# Side-chain choices in a minibinder against a Deinococcus DUF3775 protein

The surface covered by the binder was a broad, mostly helical region of a DUF3775 domain-containing protein from Deinococcus. It included a hydrophobic stretch rich in phenylalanine and leucine, a cluster of arginines, and an acidic flank.

Target sequence: MSGRWADLHPVQRNYALALEEVKRVAVDVAFVQDLITLRFDHGDCTEQEWAELMDQADEELGLNAARAARDQALSALLVWGRTHTAQLRQVFAHRFTPDELAALDRIFDVFTRRGEVARMLLRLKVAA

Starting binder, 84 residues: VTMEEDMEKNRELAEDFKENIKVLARMVKKLEGDDSKDAPFIRQLYEFSVESYKEIKQYLYREEAKERRERGESGGSPWDWRFR

Predicted starting complex, target first:
Amino acid sequence: MSGRWADLHPVQRNYALALEEVKRVAVDVAFVQDLITLRFDHGDCTEQEWAELMDQADEELGLNAARAARDQALSALLVWGRTHTAQLRQVFAHRFTPDELAALDRIFDVFTRRGEVARMLLRLKVAA
Amino acid sequence: VTMEEDMEKNRELAEDFKENIKVLARMVKKLEGDDSKDAPFIRQLYEFSVESYKEIKQYLYREEAKERRERGESGGSPWDWRFR
């Protein structure tokens, strides 16, 4: 167990753990997807089979589930982070430029918009 | 929401993440070695932004490749999915 996240707020720690799980799963998925791509490159499957196998690997090796769990943890991080942003401006007023501090609002707006789009992406990937 | 509208939202979002990454990279660099309780949050914003940018670009690449396939067009190199 790594202790480097033990001092984070629970929301931060949960997000950090979920992100690390995505990274771990992504390594396994990329290896399998390289093998699938090699088969296609060698003419051992069609482009349609390649595309289907690539999507199937994301699902069967758990990348889609890991990303969904991370996105849920991200939602909690966003709620907490908006209230924390005011504290950050006070704490880091001497470290960051005014433009960097002003950018925090824009950064959070982009994160919020990503959350809306991610719900759409998940529907597209799992639509029957 | 149409597929084309969804794709355009994702392209716009990717550009916004790209700009955010530039700002966050500078902020993270200024916090090298900083032990304050608030520094990890800035690092998390940066890390998430980088991961989100990659995922959006991968999504766009695969959806564009699927559209080309449905039109009967040949895609680019199959290895292009890796270089986003």

The binder's first helix ran along the target from Phe96 past Phe111 to Met120. Its second helix reached from the target's Leu8 and Trp80, across Arg67, Arg70 and Arg114, to Asp55 and Glu47. A short third helix lay by the target's Asp41 and Trp50.

All structures and outcomes here were computed, with no affinity measurements behind them. Each mutant carried one mutation and was compared with the template, meaning the best design up to that point.

## 1. Asparagine in place of Pro40

Following the introduction of asparagine in place of Pro40, the complex showed improved predicted binding. Both residues, near the start of helix 2, rested against the target's Leu8. The binder's Lys37 gained contacts with target Asp7, Leu8 and His9, while its Asp38 lost a hydrogen bond to target His84. Removing the rigid proline may have let this end of the helix settle differently. This mutant became the template.

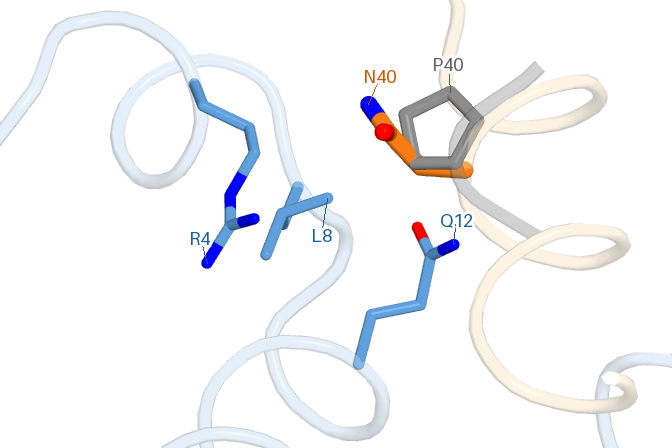
Asparagine (orange) in place of Pro40 (gray), with target Arg4, Leu8 and Gln12 in blue. Dashes in these pictures mark polar contacts in a single prediction; the text goes by what most predictions agree on, which may be fewer bonds.

## 2. Valine in place of Leu13

In silico, valine in place of Leu13 lowered the expected affinity. From helix 1, leucine had touched the target's Arg113, Arg114 and Val117, whereas valine reached only the arginines. The shorter side chain probably fitted this patch less completely, and valine is also a poorer helix former. Leu13 stayed.

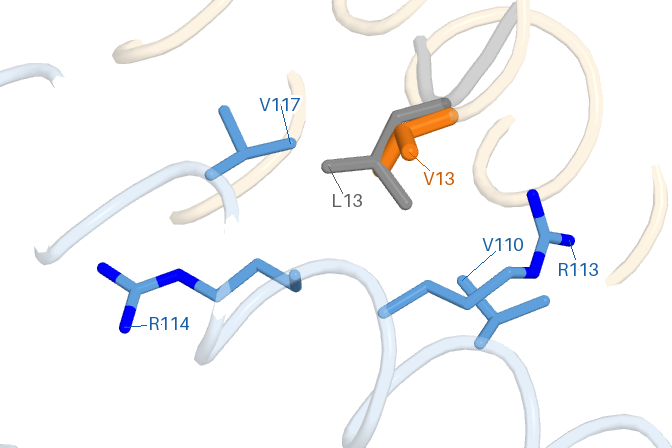
Valine in place of Leu13, with target Arg113, Arg114 and Val117.

## 3. Glutamate in place of Ala65

With glutamate in place of Ala65, the computed affinity hardly moved. Alanine, late in helix 2, had lain against the target's Glu47. Glutamate found no steady partner, as might be expected beside a like charge, but the binder's Arg69 formed a salt bridge to that same residue, perhaps compensating. The template was unchanged.

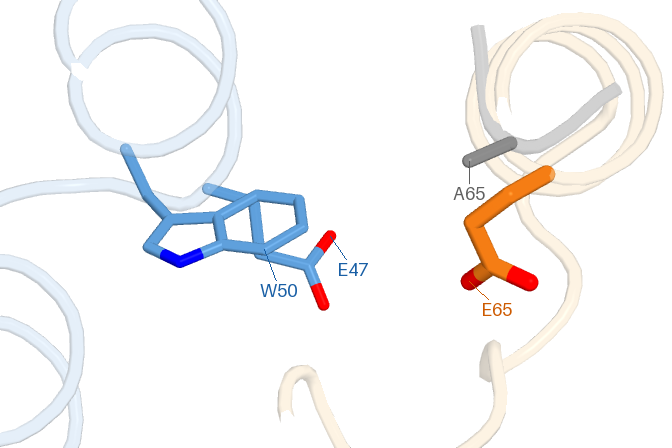
Glutamate in place of Ala65, with target Glu47 and Trp50.

## 4. Glutamate in place of Tyr59

Swapped into the template, glutamate in place of Tyr59 impaired predicted binding. This helix 2 position traded packing against the target's Leu121 for a salt bridge with its Arg114, and helix 3 lost contacts with target Asp34 and Thr37. The new charge pair apparently could not replace the broad aromatic surface, and tyrosine was kept.

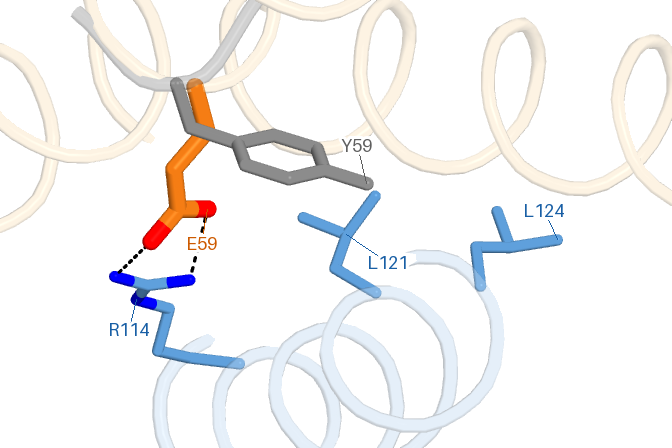
Glutamate in place of Tyr59, with target Arg114, Leu121 and Leu124.

## 5. Tyrosine in place of Leu45

The mutant with tyrosine in place of Leu45 was expected to bind far more weakly than the template. Leucine, on helix 2, had met the target's Phe111, and tyrosine added its Leu78, Ile107 and Phe108. Nearby, the binder's Gln44 lost a hydrogen bond to target Gln12. The extra contacts may have reflected crowding, with a hydroxyl forced into nonpolar surroundings. Leu45 stayed.

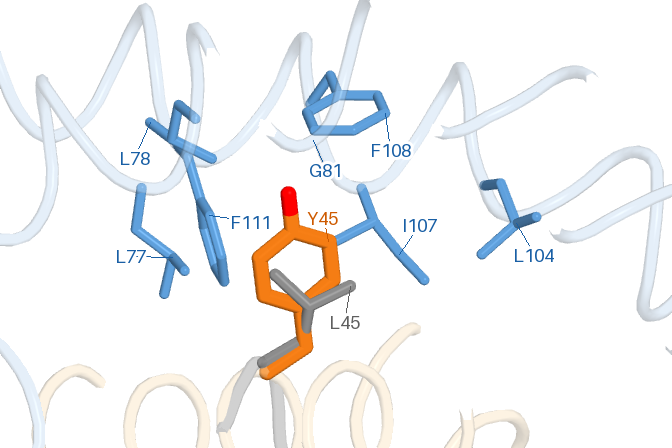
Tyrosine in place of Leu45, with target Leu78, Ile107, Phe108 and Phe111.

## 6. Isoleucine in place of Tyr59

Predicted affinity for the mutant with isoleucine in place of Tyr59 went down. Isoleucine still touched the target's Leu121, although contacts with target Glu47 and Ala51 shifted or vanished farther along the helix. Taken with the glutamate mutant, this suggested that the ring's size or shape mattered beyond hydrophobicity alone. Tyrosine remained.

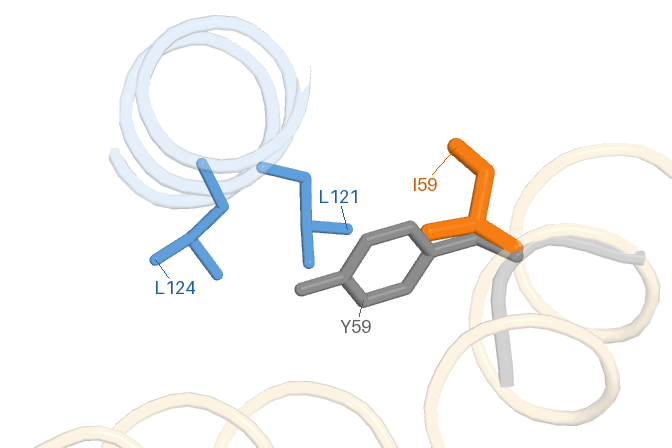
Isoleucine in place of Tyr59, with target Leu121 and Leu124.

## 7. Glutamine in place of Leu13

Following the introduction of glutamine in place of Leu13, the modelled complex showed impaired binding. Glutamine kept the target's Arg114 and Val117 but let go of Arg113, and the binder's Ser52 lost its hydrogen bond to target Arg114. A polar amide probably suited valine and the arginines' hydrocarbon stems less well than leucine did. The mutation was dropped.

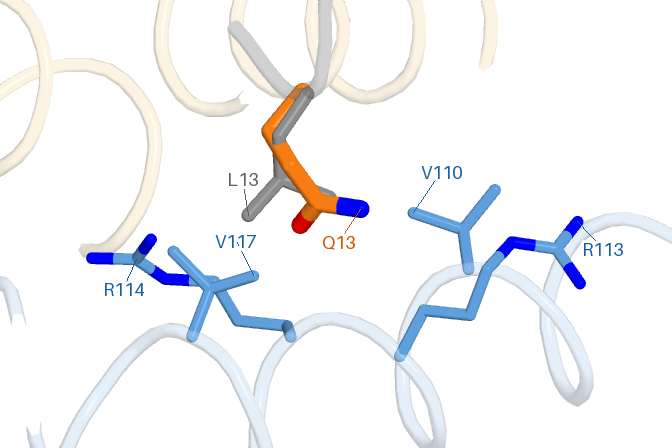
Glutamine in place of Leu13, with target Arg113, Arg114 and Val117.

## 8. Isoleucine in place of Asp6

In silico, isoleucine in place of Asp6 raised the expected affinity. Aspartate, early in helix 1, had only grazed the target's Met120 and Leu124. Isoleucine settled against target Met120 and Leu121, which also gained contacts from the binder's Lys9 and Met3, respectively. Replacing a charge with hydrocarbon probably let this helix end lie closer to a nonpolar patch. The mutation joined Asn40 in the template.

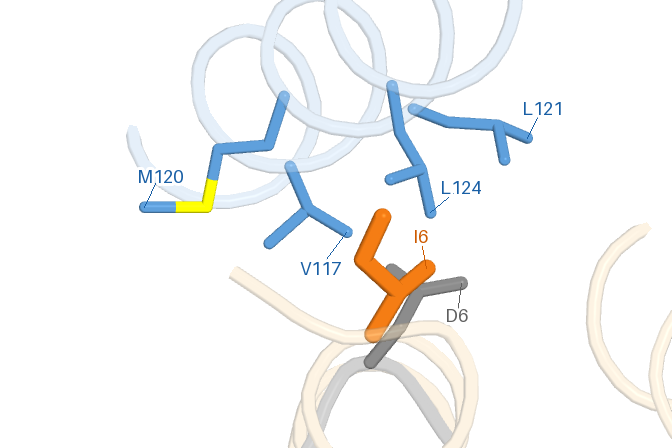
Isoleucine in place of Asp6, with target Met120, Leu121 and Leu124.

## 9. Aspartate in place of Glu55

With aspartate in place of Glu55, the computed affinity moved downward. From the middle of helix 2, glutamate had formed salt bridges with the target's Arg67, Arg70 and Arg114. Aspartate lost the bridge to Arg114 and the packing against Arg67. Since the charge was the same, the likely cause was a reach shortened by one methylene. Glu55 stayed.

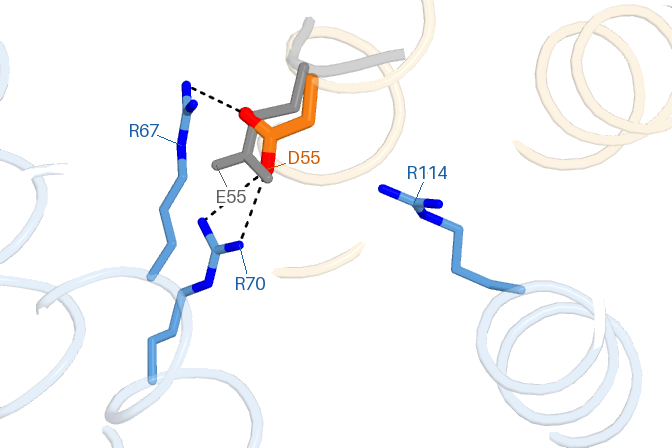
Aspartate in place of Glu55, with target Arg67, Arg70 and Arg114.

## 10. Phenylalanine in place of Lys9

Swapped into the template, phenylalanine in place of Lys9 left predicted binding about the same. Either side chain on helix 1 lay against the target's Val117 and Met120. Lysine's long carbon chain may already have supplied what this patch could use, and it was retained.

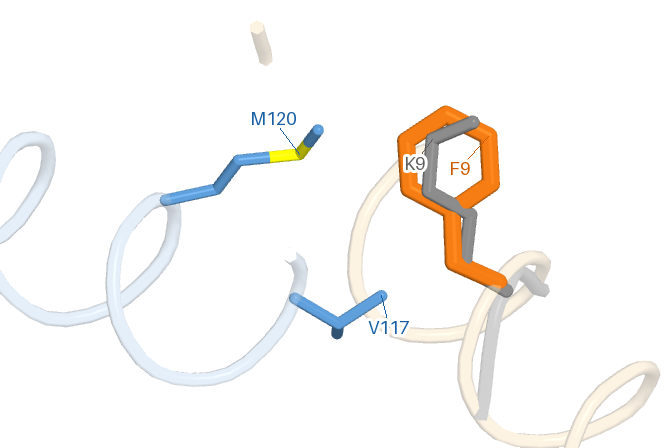
Phenylalanine in place of Lys9, with target Val117 and Met120.

## 11. Leucine in place of Asp38

The mutant with leucine in place of Asp38 was expected to bind about as tightly as the template. At the start of helix 2, aspartate had touched the target's Leu88 and Phe92, and leucine added its Trp80, Gln87 and Val91. The contacts did not explain why this wider packing brought no gain. Asp38 stayed.

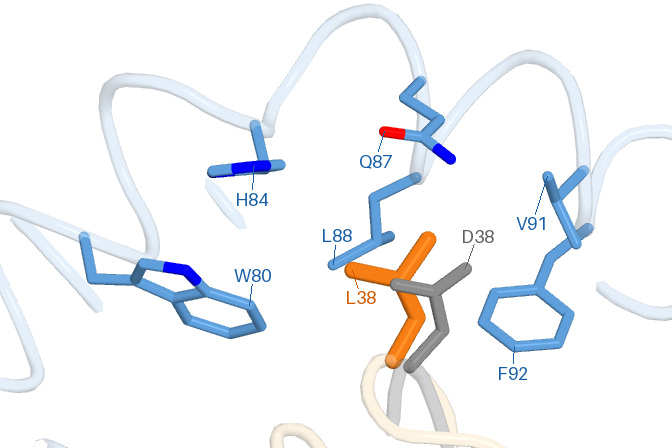
Leucine in place of Asp38, with target Trp80, Gln87, Leu88, Val91 and Phe92.

## 12. Tyrosine in place of Leu13

Predicted affinity for the mutant with tyrosine in place of Leu13 fell sharply. Tyrosine kept the target's Arg113, Arg114 and Val117 and added a hydrogen bond to the Arg113 backbone, but the binder's Met3 came away from target Leu121. The bulky ring may have disturbed the seating of helix 1, though the contacts hardly explained so large a drop. Leucine was kept, having outranked smaller, polar and larger replacements.

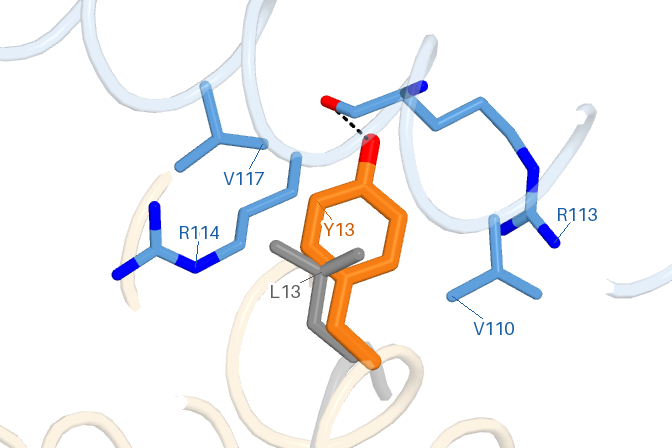
Tyrosine in place of Leu13, with target Arg113, Arg114 and Val117.

## 13. Aspartate in place of Glu47

Following the introduction of aspartate in place of the binder's Glu47, the complex showed essentially unchanged predicted binding. Glutamate, on helix 2, had leaned on the target's Leu19, while aspartate made no lasting contact. An acid resting on leucine presumably contributed little, unlike the salt-bridged acid at binder position 55. The template was unchanged.

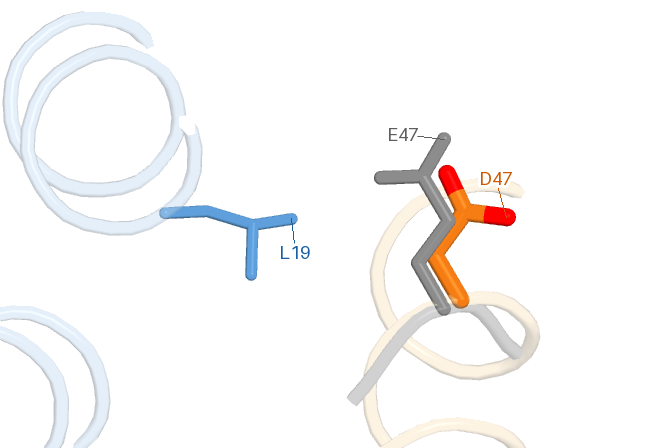
Aspartate in place of the binder's Glu47, with target Leu19.

## 14. Alanine in place of Phe48

In silico, alanine in place of Phe48 increased the expected affinity. The ring had projected from helix 2 against the target's Tyr15, Arg70, Leu74, Phe111 and Arg114, of which alanine kept only Leu74 and Phe111. The binder's Ile42 and Glu51 gained contacts with target Phe96 and Leu19, respectively, and its Leu45 shifted from target Phe111 to Ile107. The ring may have acted as a wedge, whose removal let the helix seat better. Ala48 entered the template.

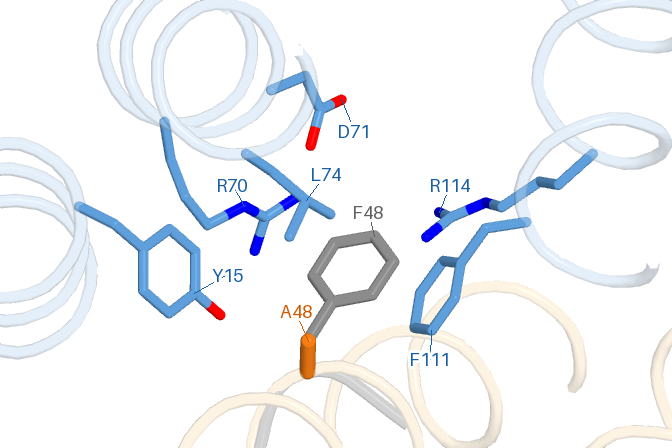
Alanine in place of Phe48, with target Tyr15, Arg70, Leu74, Phe111 and Arg114.

## 15. Valine in place of Tyr61

With valine in place of Tyr61, the computed affinity held roughly steady. Both residues reached the target's Trp50 from helix 2, so a ring seemed unnecessary here. The binder's Arg82 lost its salt bridge to target Asp34 without evident cost. Tyr61 remained.

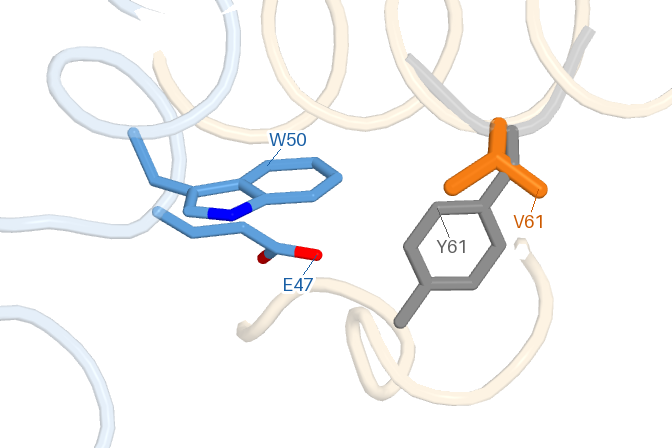
Valine in place of Tyr61, with target Glu47 and Trp50.

## 16. Methionine in place of Leu31

Swapped into the template, methionine in place of Leu31 did not appreciably alter predicted binding. At the end of helix 1, both side chains nestled against the target's Phe92 and Phe96. These rings apparently accepted either medium-sized hydrophobic residue, and leucine stayed.

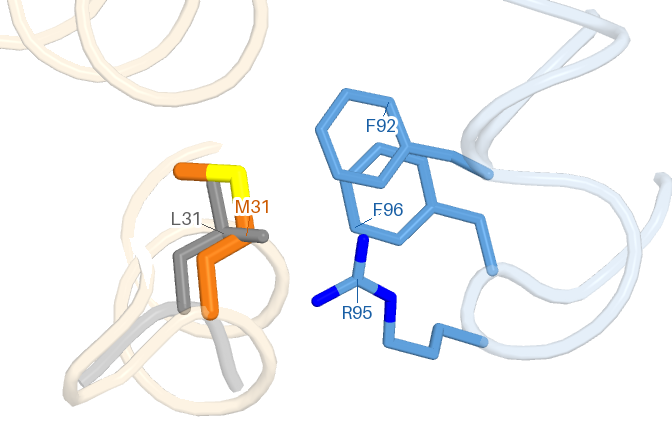
Methionine in place of Leu31, with target Phe92, Arg95 and Phe96.

## 17. Tyrosine in place of Ala39

The mutant with tyrosine in place of Ala39 was expected to bind much as the template did. Alanine, early in helix 2, had only brushed the target's Phe92, whereas tyrosine covered its Val91 and Phe92. The binder's Leu31 and Ile42 lost contact with target Phe92 and Phe96, respectively, so gains and losses may have cancelled. Ala39 was retained.

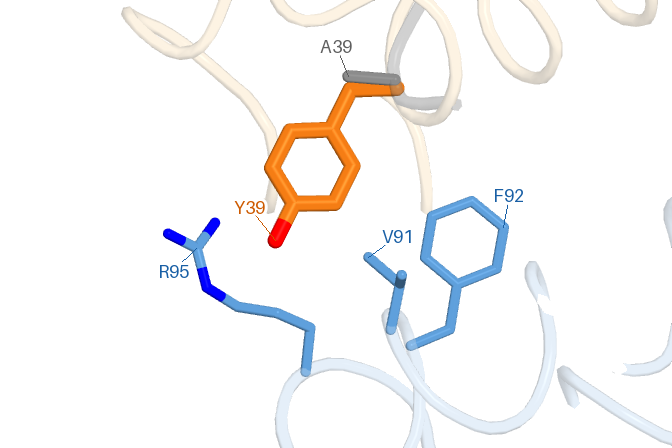
Tyrosine in place of Ala39, with target Val91, Phe92 and Arg95.

## 18. Alanine in place of Arg69

Predicted affinity for the mutant with alanine in place of Arg69 stayed about the same. Near the end of helix 2, alanine still touched the target's Gln48 but lacked arginine's hydrogen bond to it. Water competes for such peripheral bonds, which may explain why this one mattered little. The mutation was not carried forward.

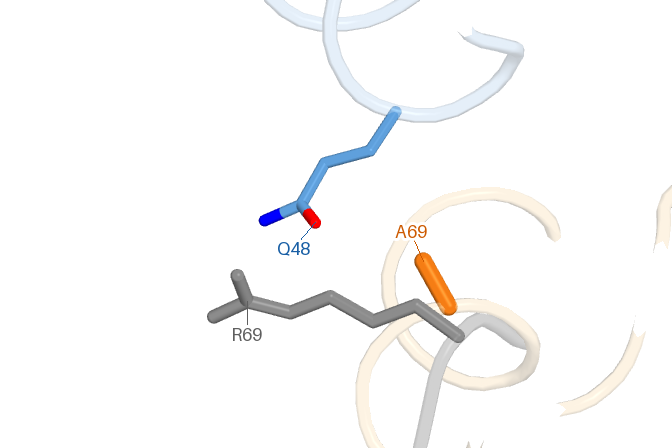
Alanine in place of Arg69, with target Gln48.

## 19. Phenylalanine in place of Ser49

Following the introduction of phenylalanine in place of Ser49, the modelled complex showed weaker binding. Serine, on helix 2, had scarcely reached the target's Phe111. The ring pressed on target Ile107, Val110 and Phe111, while the binder's Ile42 lost target Phe96. Helix 1 already covered the residues the ring met, so crowding was a plausible cause. Ser49 stayed.

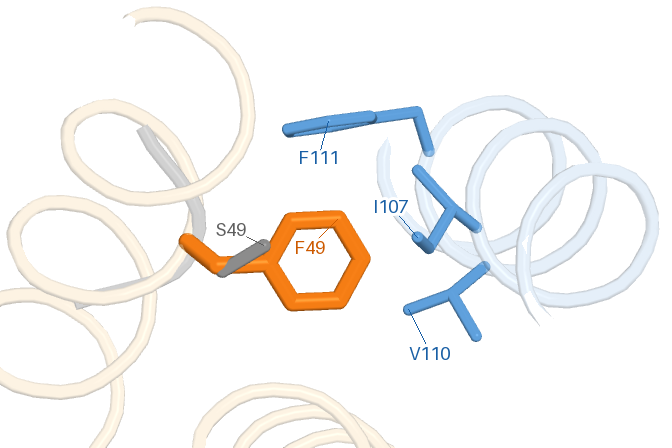
Phenylalanine in place of Ser49, with target Ile107, Val110 and Phe111.

## What this target wanted from a binder

The best design was mutant 14, which combined asparagine in place of Pro40, isoleucine in place of Asp6 and alanine in place of Phe48. Its predicted binding was far better than that of the starting design, and its interface was modelled with confidence.

Final sequence: VTMEEIMEKNRELAEDFKENIKVLARMVKKLEGDDSKDANFIRQLYEASVESYKEIKQYLYREEAKERRERGESGGSPWDWRFR

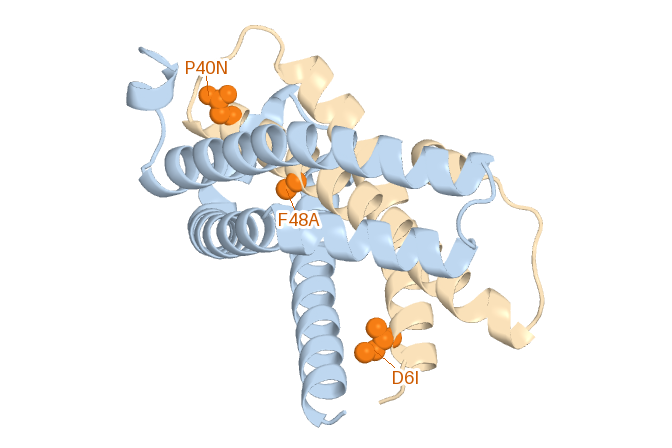
The final complex, with the target pale blue, the binder pale orange and the side chains that differ from the start as orange spheres.

On the binder's first helix, the predictions favored aliphatic side chains of fitting size: isoleucine at position 6 against target Met120 and Leu121, and leucine at 13 against target Arg113, Arg114 and Val117. On the second helix they favored asparagine over proline at 40, leucine at 45, small residues at 48 and 49, a glutamate at 55 long enough to span the target's arginine cluster, and tyrosine at 59 against target Leu121. Binder positions 9, 31, 38, 39, 47, 61, 65 and 69 each tolerated the one replacement tried. The binder's Phe17 and Phe41 also lay on the hydrophobic stretch, but their importance went untested.

The changes to avoid, by these predictions, were aromatic bulk at binder positions 13, 45, 48 and 49, a shorter or polar residue at 13, a shorter acid at 55, and loss of the ring at 59. They favored side chains that fitted the available space over those that merely touched more of the target.